Interviewer: The target is general secretion pathway protein GspH, from Cyanobacteriota: MMRNRLIQMFSLIFSRIDSCQNLQIGVGSMRRKCGSKPPSKQNFSPFFLGIMTLSLPVCFATSAEAQVSQAIKAKEAEGKQYVSSMNKAQQAYYSENTGFTSSIANLGLGMKPETPNYKYSISTGNKAVFNYGVSQQSNLKNFVGGVFLIGTTTRTIMCQTNAASKTKPPNPINKNGTLACGVNTVEVAR

The starting design is a 66-residue minibinder: SLNDMTEEEKMVKLEGYLLELRRLLDIAEANGGRLSDADQDKFIWNRIMAMRIGKRIMPDVAAQFQ

Structure prediction before any mutation:
């Protein structure tokens, strides 16, 4: 296997990933295709335009609250995805270093510590690390991930706050090998 | 772990992770920039592992994408 081909493949793949991250691939927001032209480049066919015109009165009956709720869900999906990614990265970091990192840069995710929606941070504990996504906006729920050393392996938990706030959530706990979310948070998948 | 692998073993592993990332990027492109939850987990894991190896065997290249 030639190293030069691998360098080229690495650079190409990670350039595509950077383009998709700027377009929020896998974050749950409405995004165009990664690394391709938006579908809106297509000429509108008369059929599509006619359908949209006929449907506009019905779509206008859709409440502004539904559109705001979708926007909130899309923003919260960023926080959920980034904290989930941080949990996974801490596990990989532990497998190499037999320890966790308090540095987001050491996680190698290509993420900024702060976005318009969330501020991300890390706190280390005894045989554990906590990854936070704290809302920059008063209407977003927050996330905390926990990675715990249990025996010789690590396990993760993902918790979301019950209410929106700008304050750091309480840490998850490890009770004799059973992971649980802290007060006023609930476990979420991924 | 990476500390116990030869340079050649690292390159073979890295290629595997990069091929999986390419496959998942192609899927996302075909589906409006989205992946299923399962494919998103694979994407995150393969990206993490590719960067870990890249930092070891091609650090100057990997640094461009941190």
């Amino acid at each position: 296997m030639m190293r030069n081909r691998l360098i080229q493949m690495f650079s190409l793949i990670f350039s595509r990933i950077d383009s998709c991250q700027n377009l929020q691939i896998g974050v749950g927001s409405m995004r165009r295709k990664c690394g391709s032209k938006p579908p809106s480049k297509q000429n509108f066919s008369p059929f599509f335009l006619g359908i949209m015109t006929l449907s506009l009165p019905v779509c206008f009956a859709t409440s502004a609250e539904a559109q705001v709720s979708q926007a909130i869900k899309a923003k919260e999906a960023e926080g959920k995805q980034y904290v989930s990614s941080m949990n996974k990265a801490q596990q990989a970091y532990y497998s190499e270093n037999t320890g966790f990192t308090s540095s987001i840069a050491n996680l190698g995710l290509g993420m900024k510590p702060e976005t318009p929606n969330y501020k991300y941070s890390i706190s280390t504990g005894n045989k554990a690390v906590f990854n936070y996504g704290v809302s920059q906006q008063s209407n977003l729920k927050n996330f905390v991930g926990g990675v715990f050393l249990i025996g010789t392996t690590t396990r993760t938990i993902m918790c979301q706050t019950n209410a929106a706030s700008k304050t750091k959530p309480p840490n998850p706990i490890n009770k004799n090998g059973t992971l649980a979310c802290g007060v006023n948070t609930v476990e979420v998948a991924r | 772990s990476l500390n116990d692998m030869t340079e050649e073993e690292k390159m073979v592993k890295l290629e595997g992770y990069l091929l999986e990332l390419r496959r998942l990027l192609d899927i996302a492109e075909a589906n409006g920039g989205r992946l299923s939850d399962a494919d998103q987990d694979k994407f995150i894991w393969n990206r993490i592992m590719a960067m870990r190896i890249g930092k070891r065997i091609m650090p100057d290249v990997a640094a461009q994408f941190q």

How does it sit?

Designer: Every structure and binding effect here is computed, not measured. Binder helix 1 lays L18, L21 and L25 along a target helix bearing F10, I13 and I17. Helix 2 reaches from target F14 to another patch around K88, A92, E96 and L109. Binder M58, V61 and F65 gather around target F10.

Interviewer: Should I expect the binder swap M51S to leave binding intact, or change it?

Designer: Leave it intact, by prediction. Methionine rests against target F10, F14 and G108, while serine only grazes the last two. That packing appears dispensable, but nothing is gained, so the starting design stays.

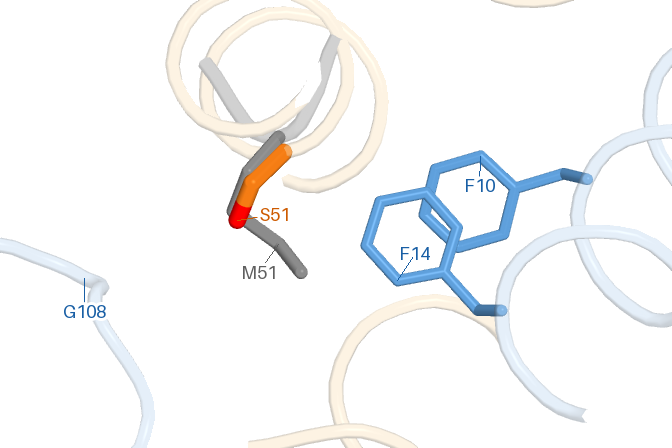
M51S beside target F10, F14 and G108, with the old side chain gray, the new one orange and target residues blue. Dashes in these pictures mark polar contacts in a single prediction; a bond that most other predictions lack is treated as absent in the text.

Interviewer: Is L18W with L25V an upgrade?

Designer: No, a large predicted downgrade. The leucines cover the target helix from M9 to I17, and this candidate has no reliably modelled placement. Tryptophan may crowd the helix, or valine may fall short, but neither can be singled out.

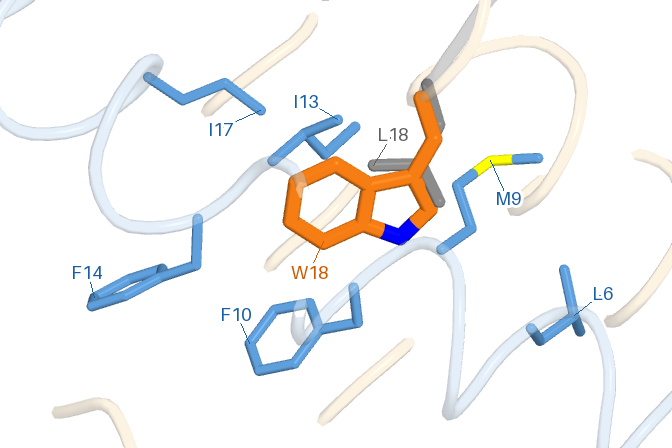
L18W with target L6, M9, F10, I13, F14 and I17.

Interviewer: Does the candidate with G54D and F65N hold onto the target as well as before?

Designer: No, it is predicted to hold on less well. Phenylalanine contacts target F10, S11, F14 and S15, whereas asparagine finds no lasting partner. Aspartate presses on target F10, which glycine only brushes. Either lost aromatic packing or a charge against a greasy ring could be responsible.

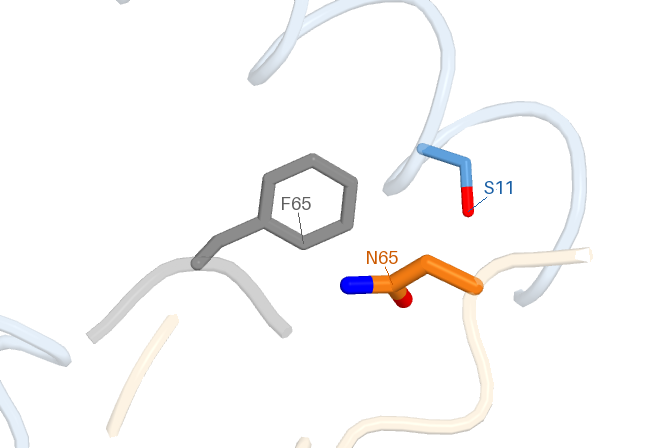
F65N near target S11, with the old binder laid onto the new pose.

Interviewer: Would you expect I48Q with R56E to destabilise the complex?

Designer: Yes, the complex is likely destabilised. Binder I48 sits against target K88, A89 and L109, and binder R56 pairs with target E96. Neither replacement keeps a stable contact, the binder shifts, and its D41 loses both salt bridges. Glutamine may be too polar here, and glutamate may repel E96.

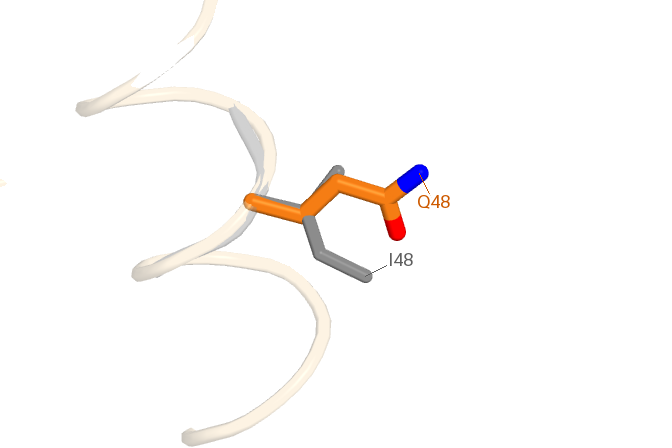
I48Q, with the old binder laid onto the new pose and no target residue near enough to draw.

Interviewer: Is it true that L18M with L25F would leave binding unaffected?

Designer: Yes, essentially unaffected in the prediction. Methionine keeps leucine's partners and adds target L6, while phenylalanine keeps target R16 and I17 but drops I13. Both remain hydrophobic, which may explain the tolerance.

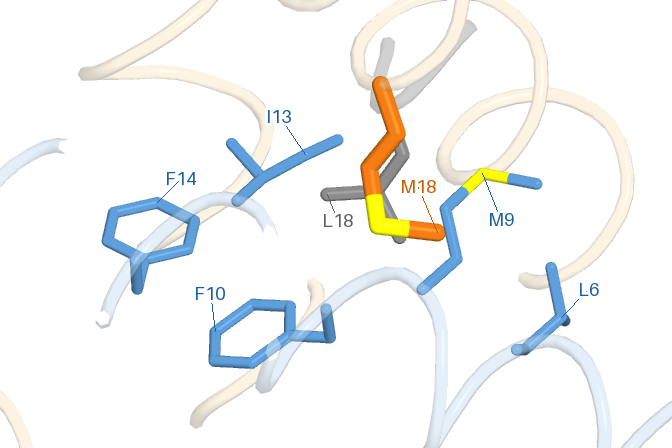
L18M with target L6, M9, F10, I13 and F14.

Interviewer: Should I expect D26S to change binding?

Designer: Expect it to stay intact. Aspartate forms a salt bridge with target R16, which serine scarcely reaches. Binder E29 also pairs with that arginine, perhaps making one bridge spare.

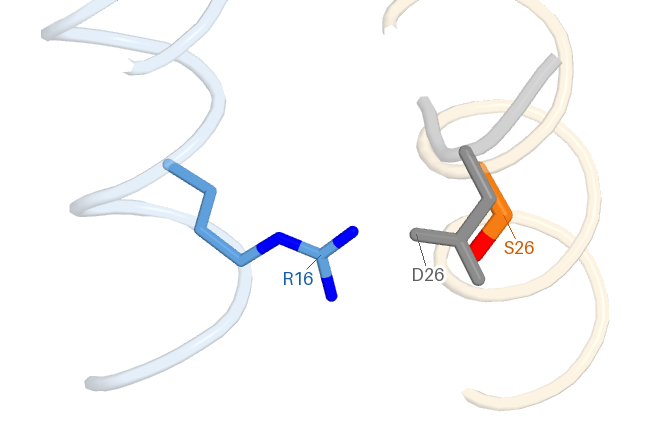
D26S beside target R16.

Interviewer: Is A30V with W45F an upgrade?

Designer: No, more of a predicted sidegrade. Binder position 30 has no regular partner either way. Tryptophan skims target K88 and A92, while phenylalanine settles onto A92. Binder D41 and I48 lose contact with target K88, possibly offsetting that gain.

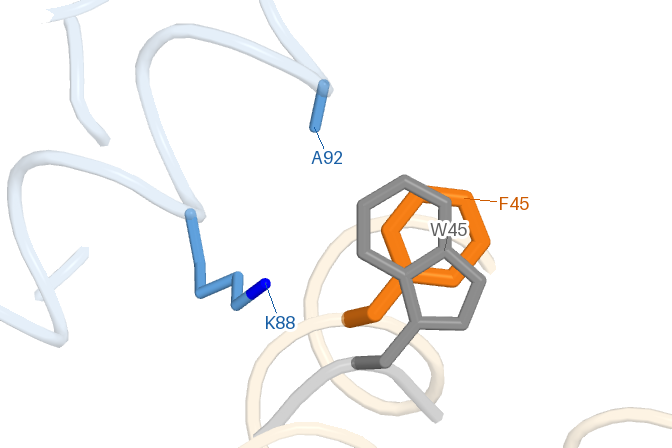
W45F with target K88 and A92.

Interviewer: With E15R and F65A, does the binder still hold on as well?

Designer: Yes, just as well, as modelled. Position 15 trades a salt bridge to target R5 and packing on L6 for contact with M1. Alanine retains only target F14. A new backbone hydrogen bond from binder G33 to target C34 may compensate. The start remains the best design so far.

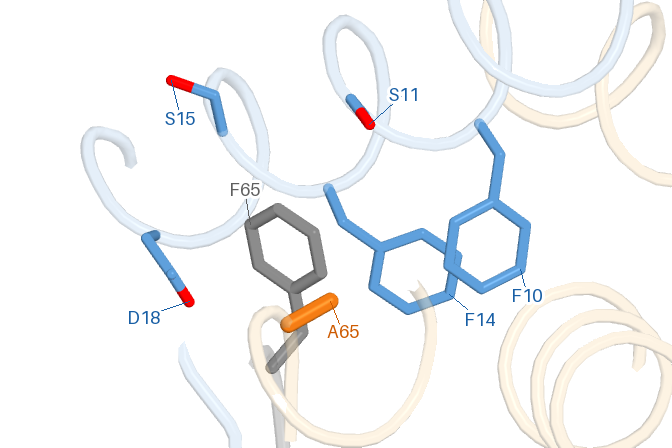
F65A with target F10, S11, F14, S15 and D18.

Interviewer: Would you expect A50V to destabilise the complex?

Designer: No, it is predicted to be stabilised, and this becomes the best design so far. Alanine touches target F14, while valine reaches both F10 and F14. Binder L21 also gains F14, although binder L14 and A62 loosen from F10. A slightly larger hydrophobic group seems to fill the space beside the two rings.

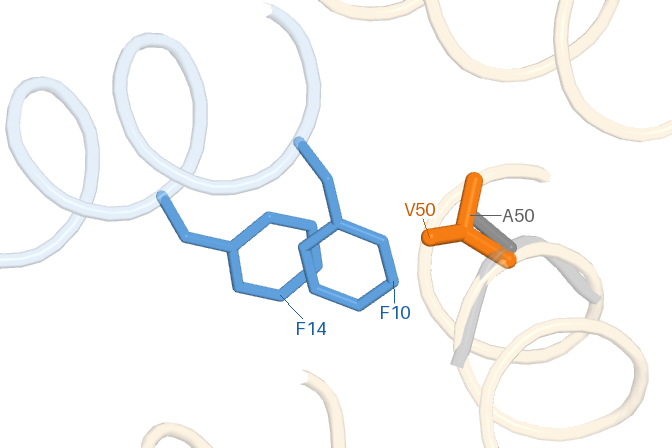
A50V with target F10 and F14.

Interviewer: With V50 carried forward, is it true that R52W with M58D would leave binding unaffected?

Designer: No, predicted binding drops. Position 52 moves from target A92 to E96. Binder M58 covers target L6, I7 and F10, but aspartate keeps only I7. A charge probably suits that oily patch poorly, though tryptophan may share the blame.

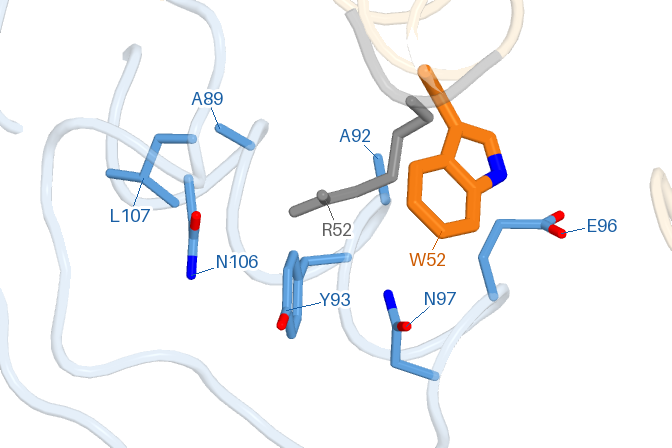
R52W with target A89, A92, Y93, E96, N97, N106 and L107.

Interviewer: Should I expect D41Y with M58Q to leave binding intact, or change it?

Designer: Expect a change, much for the worse. Tyrosine gives up aspartate's salt bridge with target R190 and leans on K88. Glutamine hydrogen-bonds to target R3 and keeps I7, but loses L6 and F10. Again a polar residue at 58 sheds hydrophobic contacts, though the missing bridge could matter too.

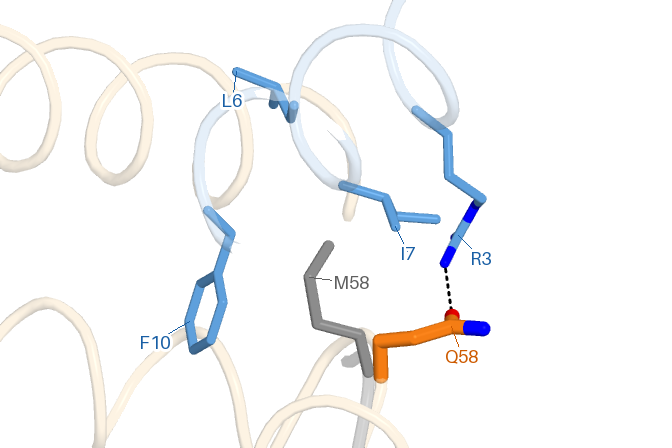
M58Q with target R3, L6, I7 and F10.

Interviewer: Is V50W an upgrade?

Designer: No, a steep computed downgrade. Tryptophan keeps target F10 and F14 and adds I17, but binder L21 and R47 both lose F14. Alanine, valine and tryptophan together suggest a limited space, which valine fills and a bulky ring enters at its neighbours' expense.

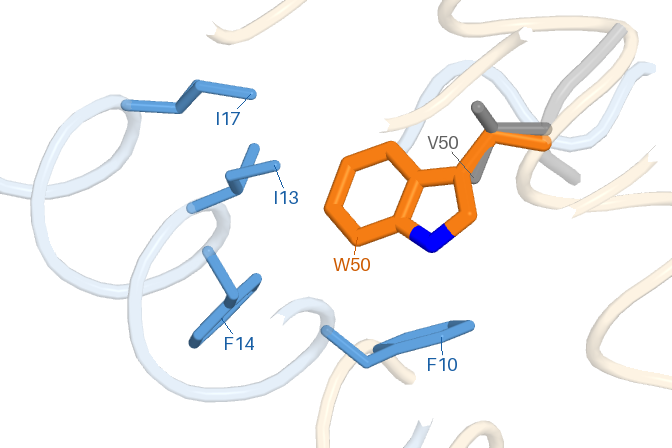
V50W with target F10, I13, F14 and I17.

Interviewer: Does the candidate with L19M and R52E hold on as well as the best design so far?

Designer: Yes, and far better by prediction, so both swaps join V50. Methionine makes weaker contact with target M9 than leucine does. Arginine lies on target A92, whereas glutamate lies against Y93 and hydrogen-bonds to N97. Binder D41 and I44 also gain packing on target K88. The new polar contact is a plausible cause, but neither swap appears alone.

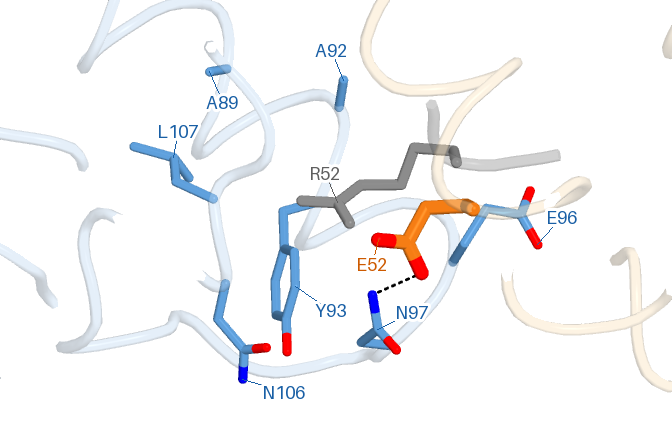
R52E with target A89, A92, Y93, E96, N97, N106 and L107.

Interviewer: Would you expect W45Y with A62N to destabilise that complex?

Designer: Yes, severe destabilisation is expected. Binder W45 now spans target Q91, A92 and S95, and tyrosine keeps only A92. Asparagine puts a polar group against target F10, which alanine hardly meets. Binder R47 and I48 also lose contacts with target L109. Either swap could contribute.

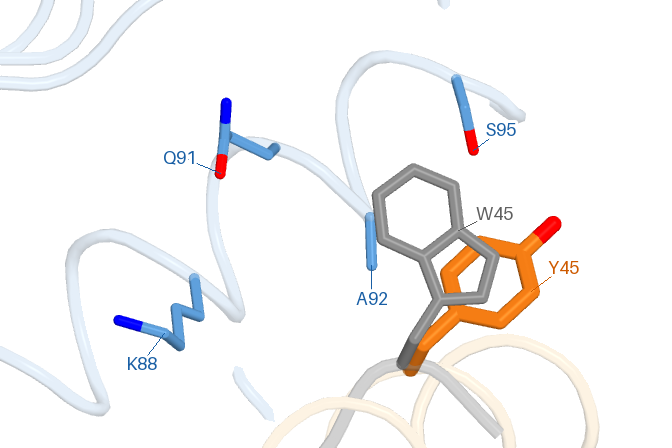
W45Y with target K88, Q91, A92 and S95.

Interviewer: Is it true that M19Y would leave binding unaffected?

Designer: No, predicted binding drops sharply. Tyrosine sits more fully on target M9 than methionine does, yet binder L21 loses target F14, and hydrogen bonds to target E96 and L109 disappear. The local contact doesn't explain the drop, but the ring may disturb the fit elsewhere.

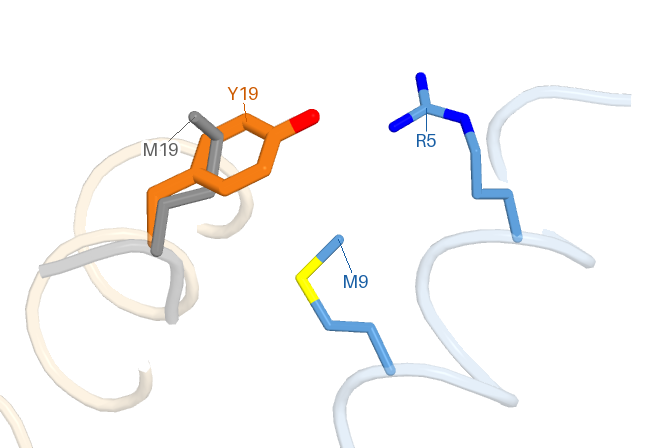
M19Y with target R5 and M9.

Interviewer: Which design comes out best overall?

Designer: The one carrying L19M, A50V and R52E, predicted to bind far better than the start, with a confidently modelled interface: SLNDMTEEEKMVKLEGYLMELRRLLDIAEANGGRLSDADQDKFIWNRIMVMEIGKRIMPDVAAQFQ

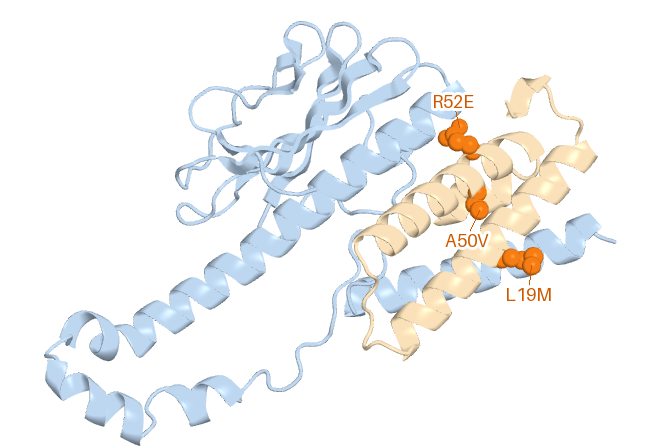
The whole final complex, with the target pale blue, the binder pale orange and the side chains of L19M, A50V and R52E as orange spheres.

Interviewer: What does this target want from a binder?

Designer: The predictions favor hydrophobic cover over target F10, I13, F14 and I17, supplied by binder positions including 18, 21, 25, 50 and 58. The clearest lesson is size at 50, where valine beats both alanine and tryptophan. On the other patch they favor binder W45 and I48 against target A92, binder D41 paired with target R190, and binder E52 beside target Y93 and N97, though all of that rests on paired swaps.

Binder positions 26 and 51 tolerate serine in the starting design. The predictions argue against tryptophan at 50 and tyrosine at 19 and, less certainly, against tryptophan at 18 or polar side chains at 48, 54, 58 and 62, which face greasy parts of the target.